User: Which surface of the target does this minibinder cover? The target is a hemerythrin domain-containing protein from an Acidobacteriota bacterium.

Target sequence: MNALDLIKADHERLKKLFDDALANDDTDARASVVHAIRAELKAHERIKEDVFYPALRAAGPEAKEIMLEGYEEHHIIDVILGELVGVPEDAEVWQAKLKVLRENLDRHMQEEEEMFTRARKALSQETLEEIGVKMQRAKESAAP

Starting binder: MSFEEFIRSPEFRRLLERSPFSLARRLAVEFLPDLPEALRDELYDLIADYAQARRRSGDPAELREAAARIDAFVARFPRQ

Here is the predicted structure of the unmutated complex.
Amino acid sequence: MNALDLIKADHERLKKLFDDALANDDTDARASVVHAIRAELKAHERIKEDVFYPALRAAGPEAKEIMLEGYEEHHIIDVILGELVGVPEDAEVWQAKLKVLRENLDRHMQEEEEMFTRARKALSQETLEEIGVKMQRAKESAAP
Amino acid sequence: MSFEEFIRSPEFRRLLERSPFSLARRLAVEFLPDLPEALRDELYDLIADYAQARRRSGDPAELREAAARIDAFVARFPRQ
């Protein structure tokens, strides 16, 4: 499984967590759901920033732009996530902020298809597989 | 505005602090086609270092160090 396949798999897990969270009306469960989303999202971002983006950076100026774009998108998502974590769990706005976070994550994932096209131009298939091994190893080392 | 004037400008610093991606795009469109490839790569590395420092820690000392390396790069060009 190459680096792009791992990123796509993480996206599918995140989509399922959000689907489950948006279907859940139990306010007592909201903190647990947000912690699960935060944990998965932060791990996903960290592996990309620690492994995937440094490999893109080595490929030259065009690939460095891809990396910088990814950092900006992660920053925006983290800001929205931080606002959600600060919302009282019984607040009416909680569902709205979760929906906005989901919508921004969906947009980020949709825009990443262009980034994947550029990454395939910047990196060989063999290199993408090598990066995938490193990402998987890093994920396993961070798992509880 | 010349590349040398831009990299010394308040606009350059403001873009770096607010959006390293926007800075990289403006450089690519307006200035970098005229620079030697090695200088282009070096400047992008410095911007990438700043962006990474902002993401991993937000520590003002780390950000200041990344900015100082950019200042050293800028100092290598003659003033206009």

Advisor: It covers a helical face where the target's Pro61, Met67, Leu68 and Tyr71 lie among charged residues, including Arg57, Lys64 and several glutamates. The binder meets it mainly with helix 4, helped by helix 3. All structures and outcomes here are computed from models, not measured.

User: What does mutating the binder's Arg56 to Lys do?

Advisor: It is predicted to be tolerated, and the baseline, the best design so far, stays unchanged. Either positive side chain in this helix 4 position only grazes the target's Asp50.

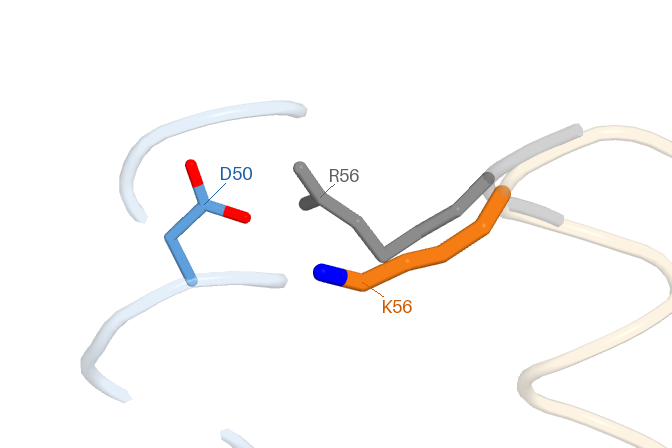
Arg56 to Lys near the target's Asp50, with the old side chain gray, the new one orange and target residues blue. The close-ups each come from a single predicted structure, whose polar contacts are dashed; only those that persist from model to model count as bonds in the text.

User: And Phe21 to Tyr, in helix 3?

Advisor: This candidate is computed to be about neutral and is not kept. The added hydroxyl leaves the ring against the target's Leu68 and Glu69, though contact with Glu72 goes.

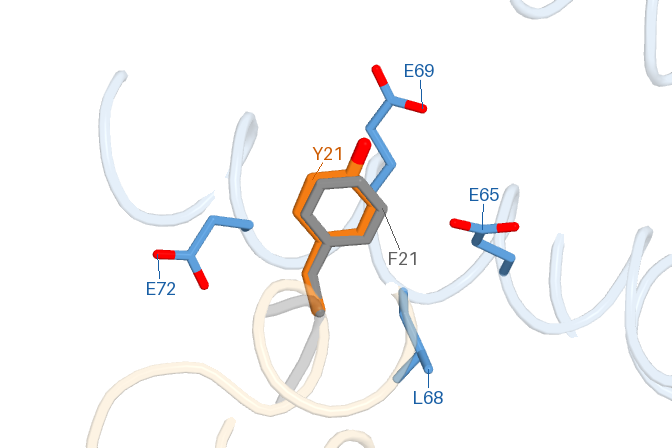
Phe21 to Tyr with the target's Glu65, Leu68, Glu69 and Glu72.

User: What about Ala48 to Ile, in helix 4?

Advisor: It gives a better predicted binder and becomes the baseline. Alanine touches the target's Arg57 and Met67, while isoleucine also reaches Lys64 and Leu68, probably filling spare room with hydrophobic bulk. The binder's Gln52 also gains a hydrogen bond to the target's Tyr71.

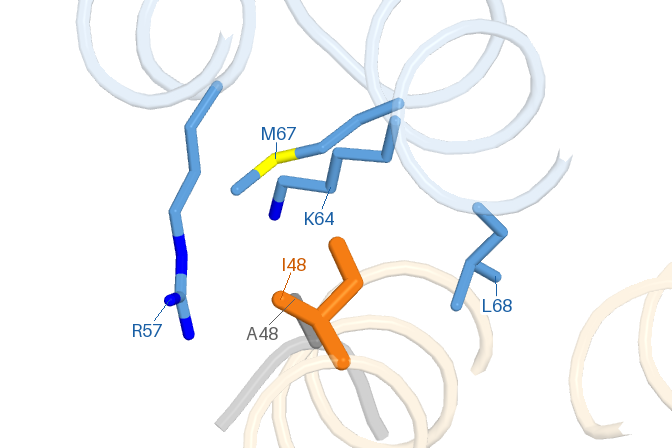
Ala48 to Ile with the target's Arg57, Lys64, Met67 and Leu68.

User: How does Phe21 to Tyr fare alongside Ile48?

Advisor: Here it is predicted to be severely damaging. Phenylalanine lies against the target's Glu65, Leu68, Glu69 and Glu72, but tyrosine yields no reliable complex. The contacts don't explain the reversal, which shows that tolerance can depend on the rest of the binder.

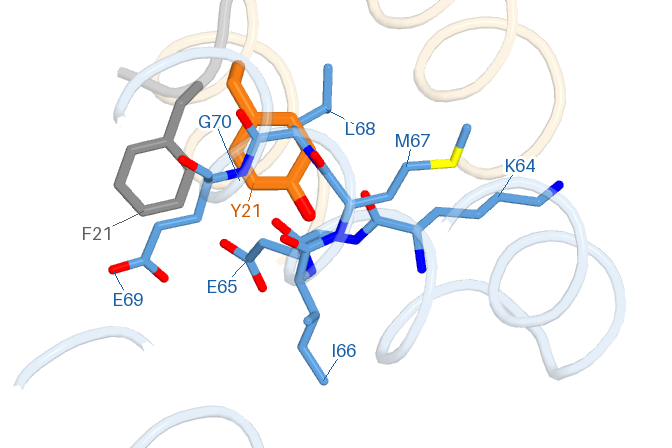
Phe21 to Tyr, overlaid on the earlier pose, with the target's Lys64 through Gly70.

User: Suppose we change Arg55 to Leu.

Advisor: That is computed to be highly unfavorable. This helix 4 arginine forms salt bridges with the target's Glu45, Glu49 and Asp78 and rests against Tyr71, His74 and His75. Leucine has no charge to offer that acidic cluster, which may be why no dependable pose emerges.

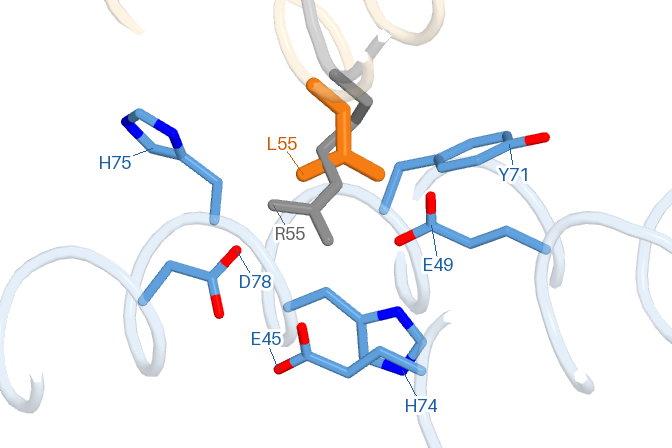
Arg55 to Leu, overlaid on the earlier pose, with the target's Glu45, Glu49, Tyr71, His74, His75 and Asp78.

User: What does Arg56 to Lys do on this baseline?

Advisor: It makes a much poorer predicted binder, with no trustworthy placement. Arg56 has no stable target contact here, so the interface offers no explanation.

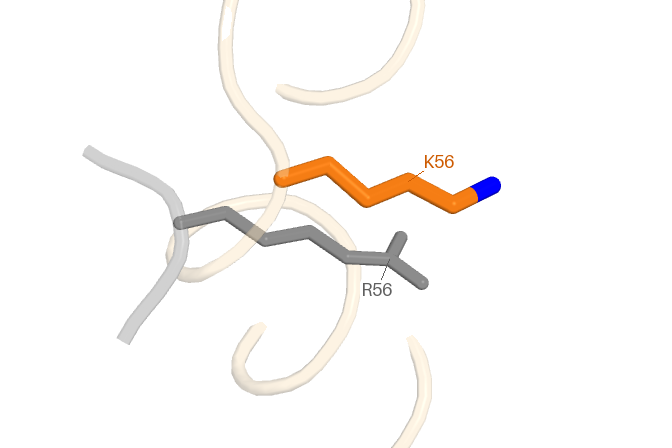
Arg56 to Lys, with no target residue close enough to draw.

User: How about Phe21 to Arg?

Advisor: The mutation is predicted to be very damaging. Arginine still touches the target's Glu69 and Glu72 but gives up Glu65 and Leu68. A positive charge seems a poor substitute for a ring against leucine, even among glutamates.

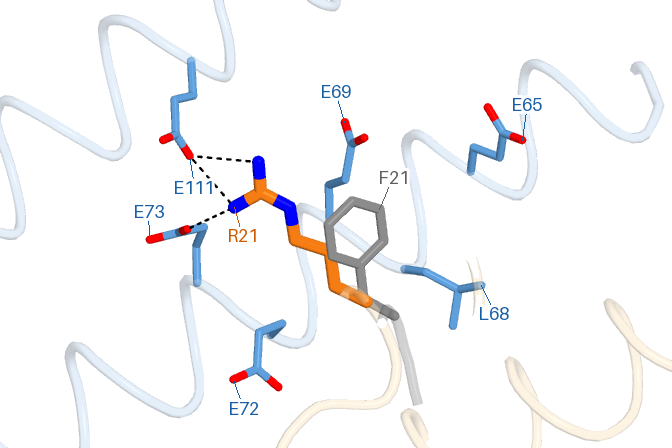
Phe21 to Arg with the target's Glu65, Leu68, Glu69, Glu72, Glu73 and Glu111.

User: And Asp45 to Tyr, in helix 4?

Advisor: This candidate is a far poorer predicted binder. Aspartate makes salt bridges with the target's Arg57 and Lys64, plus a hydrogen bond to Arg57 involving the backbone. Tyrosine gives no convincing pose, plausibly because a bulky neutral ring cannot replace that charge pairing.

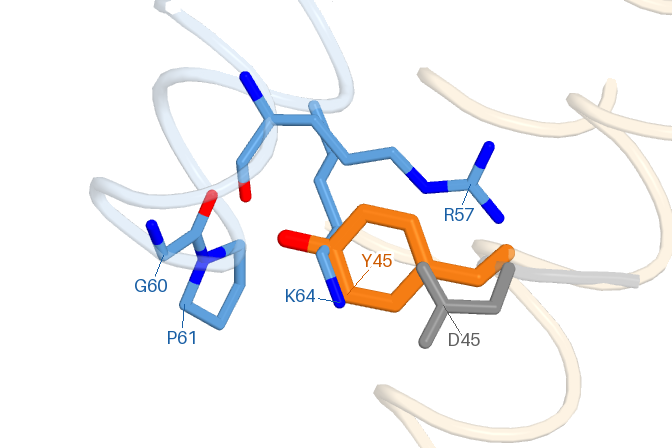
Asp45 to Tyr, overlaid on the earlier pose, with the target's Arg57, Gly60, Pro61 and Lys64.

User: What happens with Asp41 to Glu?

Advisor: It is computed to be strongly unfavorable. Asp41, in helix 4, rests on the target's Pro61, whereas the glutamate version cannot be placed with confidence. The charge is the same, so the extra length may be responsible.

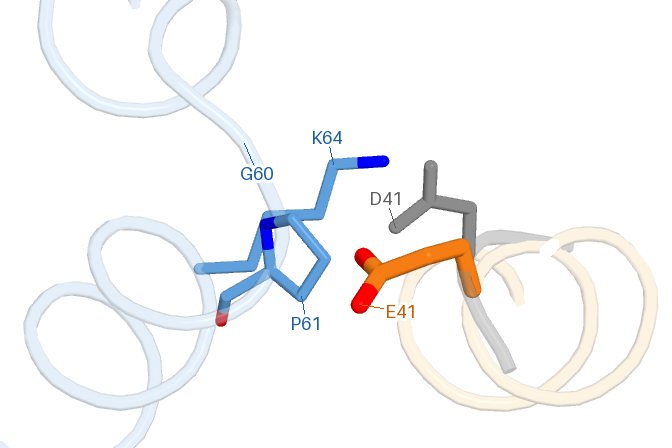
Asp41 to Glu, overlaid on the earlier pose, with the target's Gly60, Pro61 and Lys64.

User: What of Arg25 to Tyr, in helix 3?

Advisor: A poorer predicted binder results. Arginine brushes the target's Glu65, while tyrosine finds no lasting partner. Despite new hydrogen bonds elsewhere, the binder's Phe21, Tyr44 and Ile47 lose the target's Glu69, Pro61 and Leu68 respectively. Removing positive charge near a glutamate may contribute.

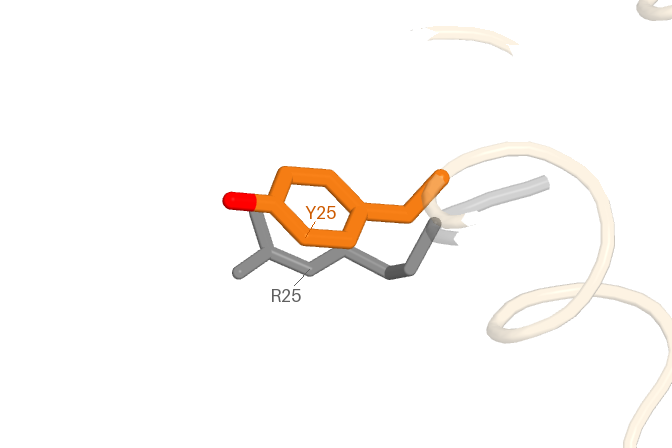
Arg25 to Tyr, with the old binder overlaid on the new pose and no target residue close enough to draw.

User: And Ala28 to Leu, in the same helix?

Advisor: That is predicted to be badly damaging. Alanine only skims the target's Glu65, and leucine leaves no credible pose. There may be little room for a larger hydrophobic group beside that acid.

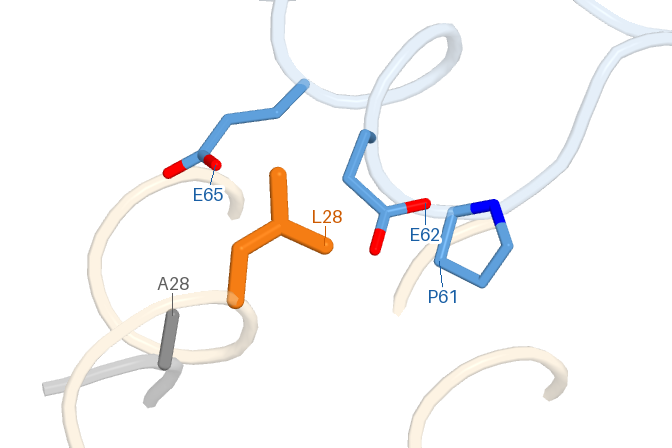
Ala28 to Leu, overlaid on the earlier pose, with the target's Pro61, Glu62 and Glu65.

User: How does Tyr44 to Trp fare, in helix 4?

Advisor: It is predicted to be advantageous and joins Ile48 in the baseline. Tryptophan keeps the target's Pro61 and Lys64 and extends to Leu68, so its broader ring probably covers more nonpolar surface. Neighboring contacts shift too: the binder's Ala24 meets the target's Leu68, Ile47 leaves it, and Arg54 loses its salt bridge to the target's Glu72.

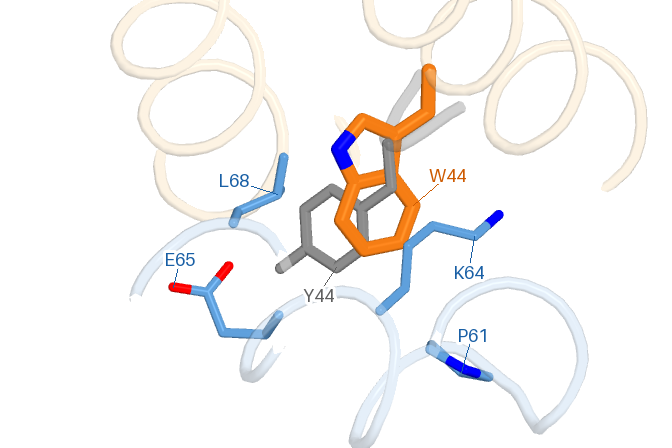
Tyr44 to Trp with the target's Pro61, Lys64, Glu65 and Leu68.

User: What about Ile47 to Leu?

Advisor: The change is computed to be favorable and is carried forward with Trp44 and Ile48. Isoleucine has no steady partner by now, while leucine, branching farther from helix 4, reaches the target's Leu68. Shape probably matters, since the two are the same size. Among other shifts, the binder's Ser19 hydrogen-bonds to the target's Glu72, and the binder's Glu37 settles against the target's Pro61.

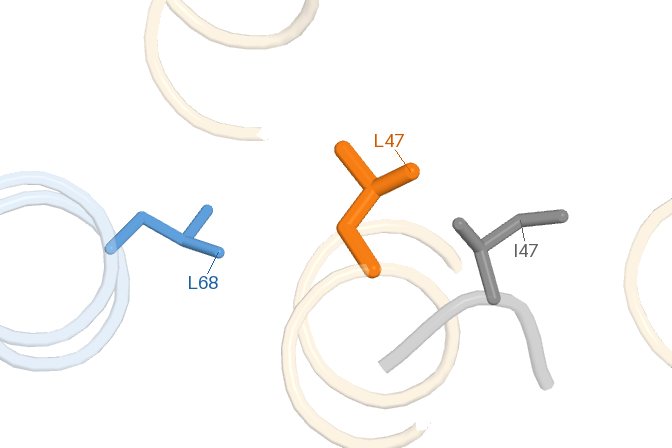
Ile47 to Leu with the target's Leu68.

User: What does Phe21 to Arg do in this setting?

Advisor: Again it is a much poorer predicted binder. The side chain leaves the target's Leu68 and Glu69 for Glu72 and Glu73, forming salt bridges with Glu73 and Glu111. These apparently cannot offset the lost packing and the loss of the binder's Ser19 hydrogen bond.

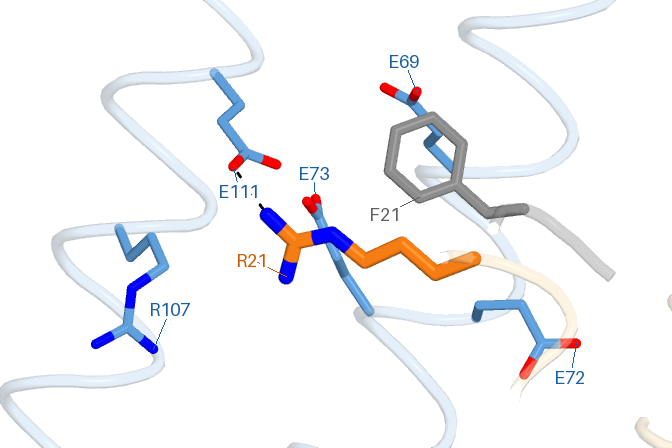
Phe21 to Arg, with the old binder overlaid on the new pose, and the target's Glu69, Glu72, Glu73, Arg107 and Glu111.

User: And Trp44 to Tyr?

Advisor: The reversion is computed to be unfavorable. Tyrosine holds the target's Pro61 and Lys64 but misses Glu65, which tryptophan touches in this baseline. The binder's Arg54 regains its salt bridge, yet the larger ring still appears to fit better.

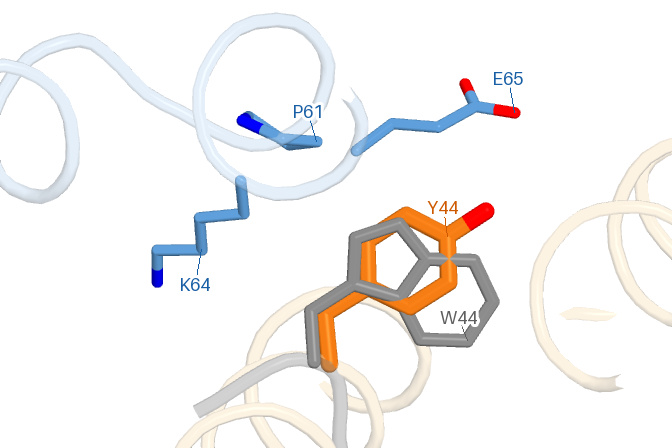
Trp44 to Tyr with the target's Pro61, Lys64 and Glu65.

User: How about Pro20 to Tyr, in helix 3?

Advisor: It is predicted to be heavily damaging. Proline just grazes the target's Leu68, while tyrosine lies against Leu68 and Glu72, with a backbone hydrogen bond to the latter. However, the binder's Phe21 loses the target's Leu68, and the Ser19 hydrogen bond goes.

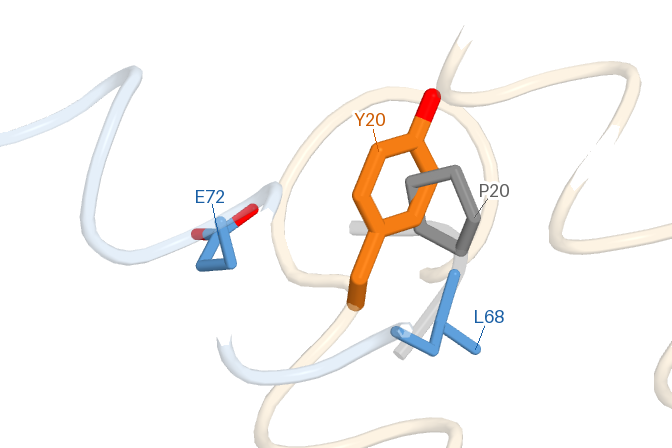
Pro20 to Tyr with the target's Leu68 and Glu72.

User: And Pro20 to Thr?

Advisor: This too is a far poorer predicted binder. Threonine only brushes the target's Leu68 and Glu72. Both replacements cost the binder's Glu37 its contact with the target's Pro61, so proline's rigid backbone may help position the binder.

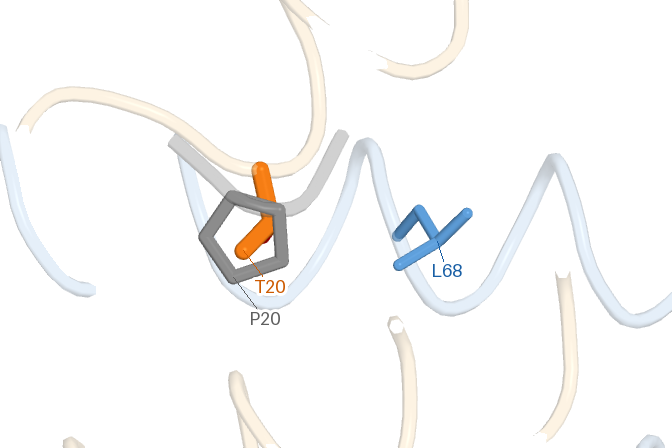
Pro20 to Thr with the target's Leu68.

User: Which design comes out best, and what does this target want?

Advisor: The best combines Ala48 to Ile, Tyr44 to Trp and Ile47 to Leu. It is a far better predicted binder than the start, with a confidently modeled interface.

Final binder: MSFEEFIRSPEFRRLLERSPFSLARRLAVEFLPDLPEALRDELWDLLIDYAQARRRSGDPAELREAAARIDAFVARFPRQ

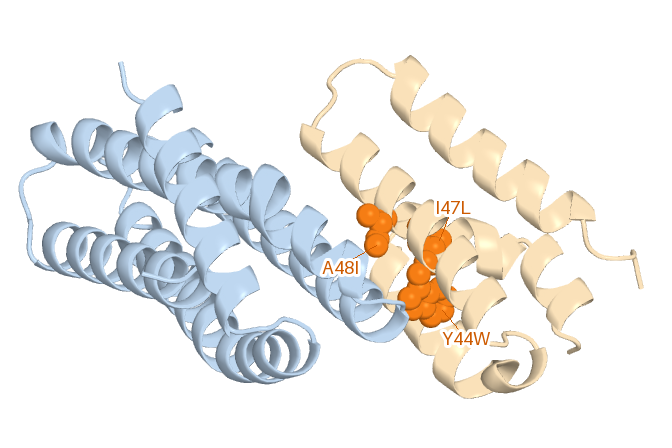
The final complex, with the target pale blue, the binder pale orange and side chains that differ from the start as orange spheres.

The predictions favor close hydrophobic packing over the target's Pro61, Lys64, Met67 and Leu68, supplied by the binder's broad Trp44, branched Leu47 and Ile48, and aromatic Phe21. Around that core they favor matched charges: the binder's Asp45 faces the target's Arg57 and Lys64, and the binder's Arg55 faces the target's Glu45, Glu49 and Asp78. The binder's Asp49 and Gln52 also meet the target's Arg57 and Tyr71 respectively, though neither is tested by mutation.

They also favor keeping the binder's rigid Pro20, positive Arg25, small Ala28 and short Asp41. They weigh against removing the charge at position 45 or 55, or putting arginine at 21. Even Phe21 to Tyr and Arg56 to Lys, tolerated at first, are predicted to be severely damaging once Ile48 is present, so conservative mutations need rechecking on each new baseline.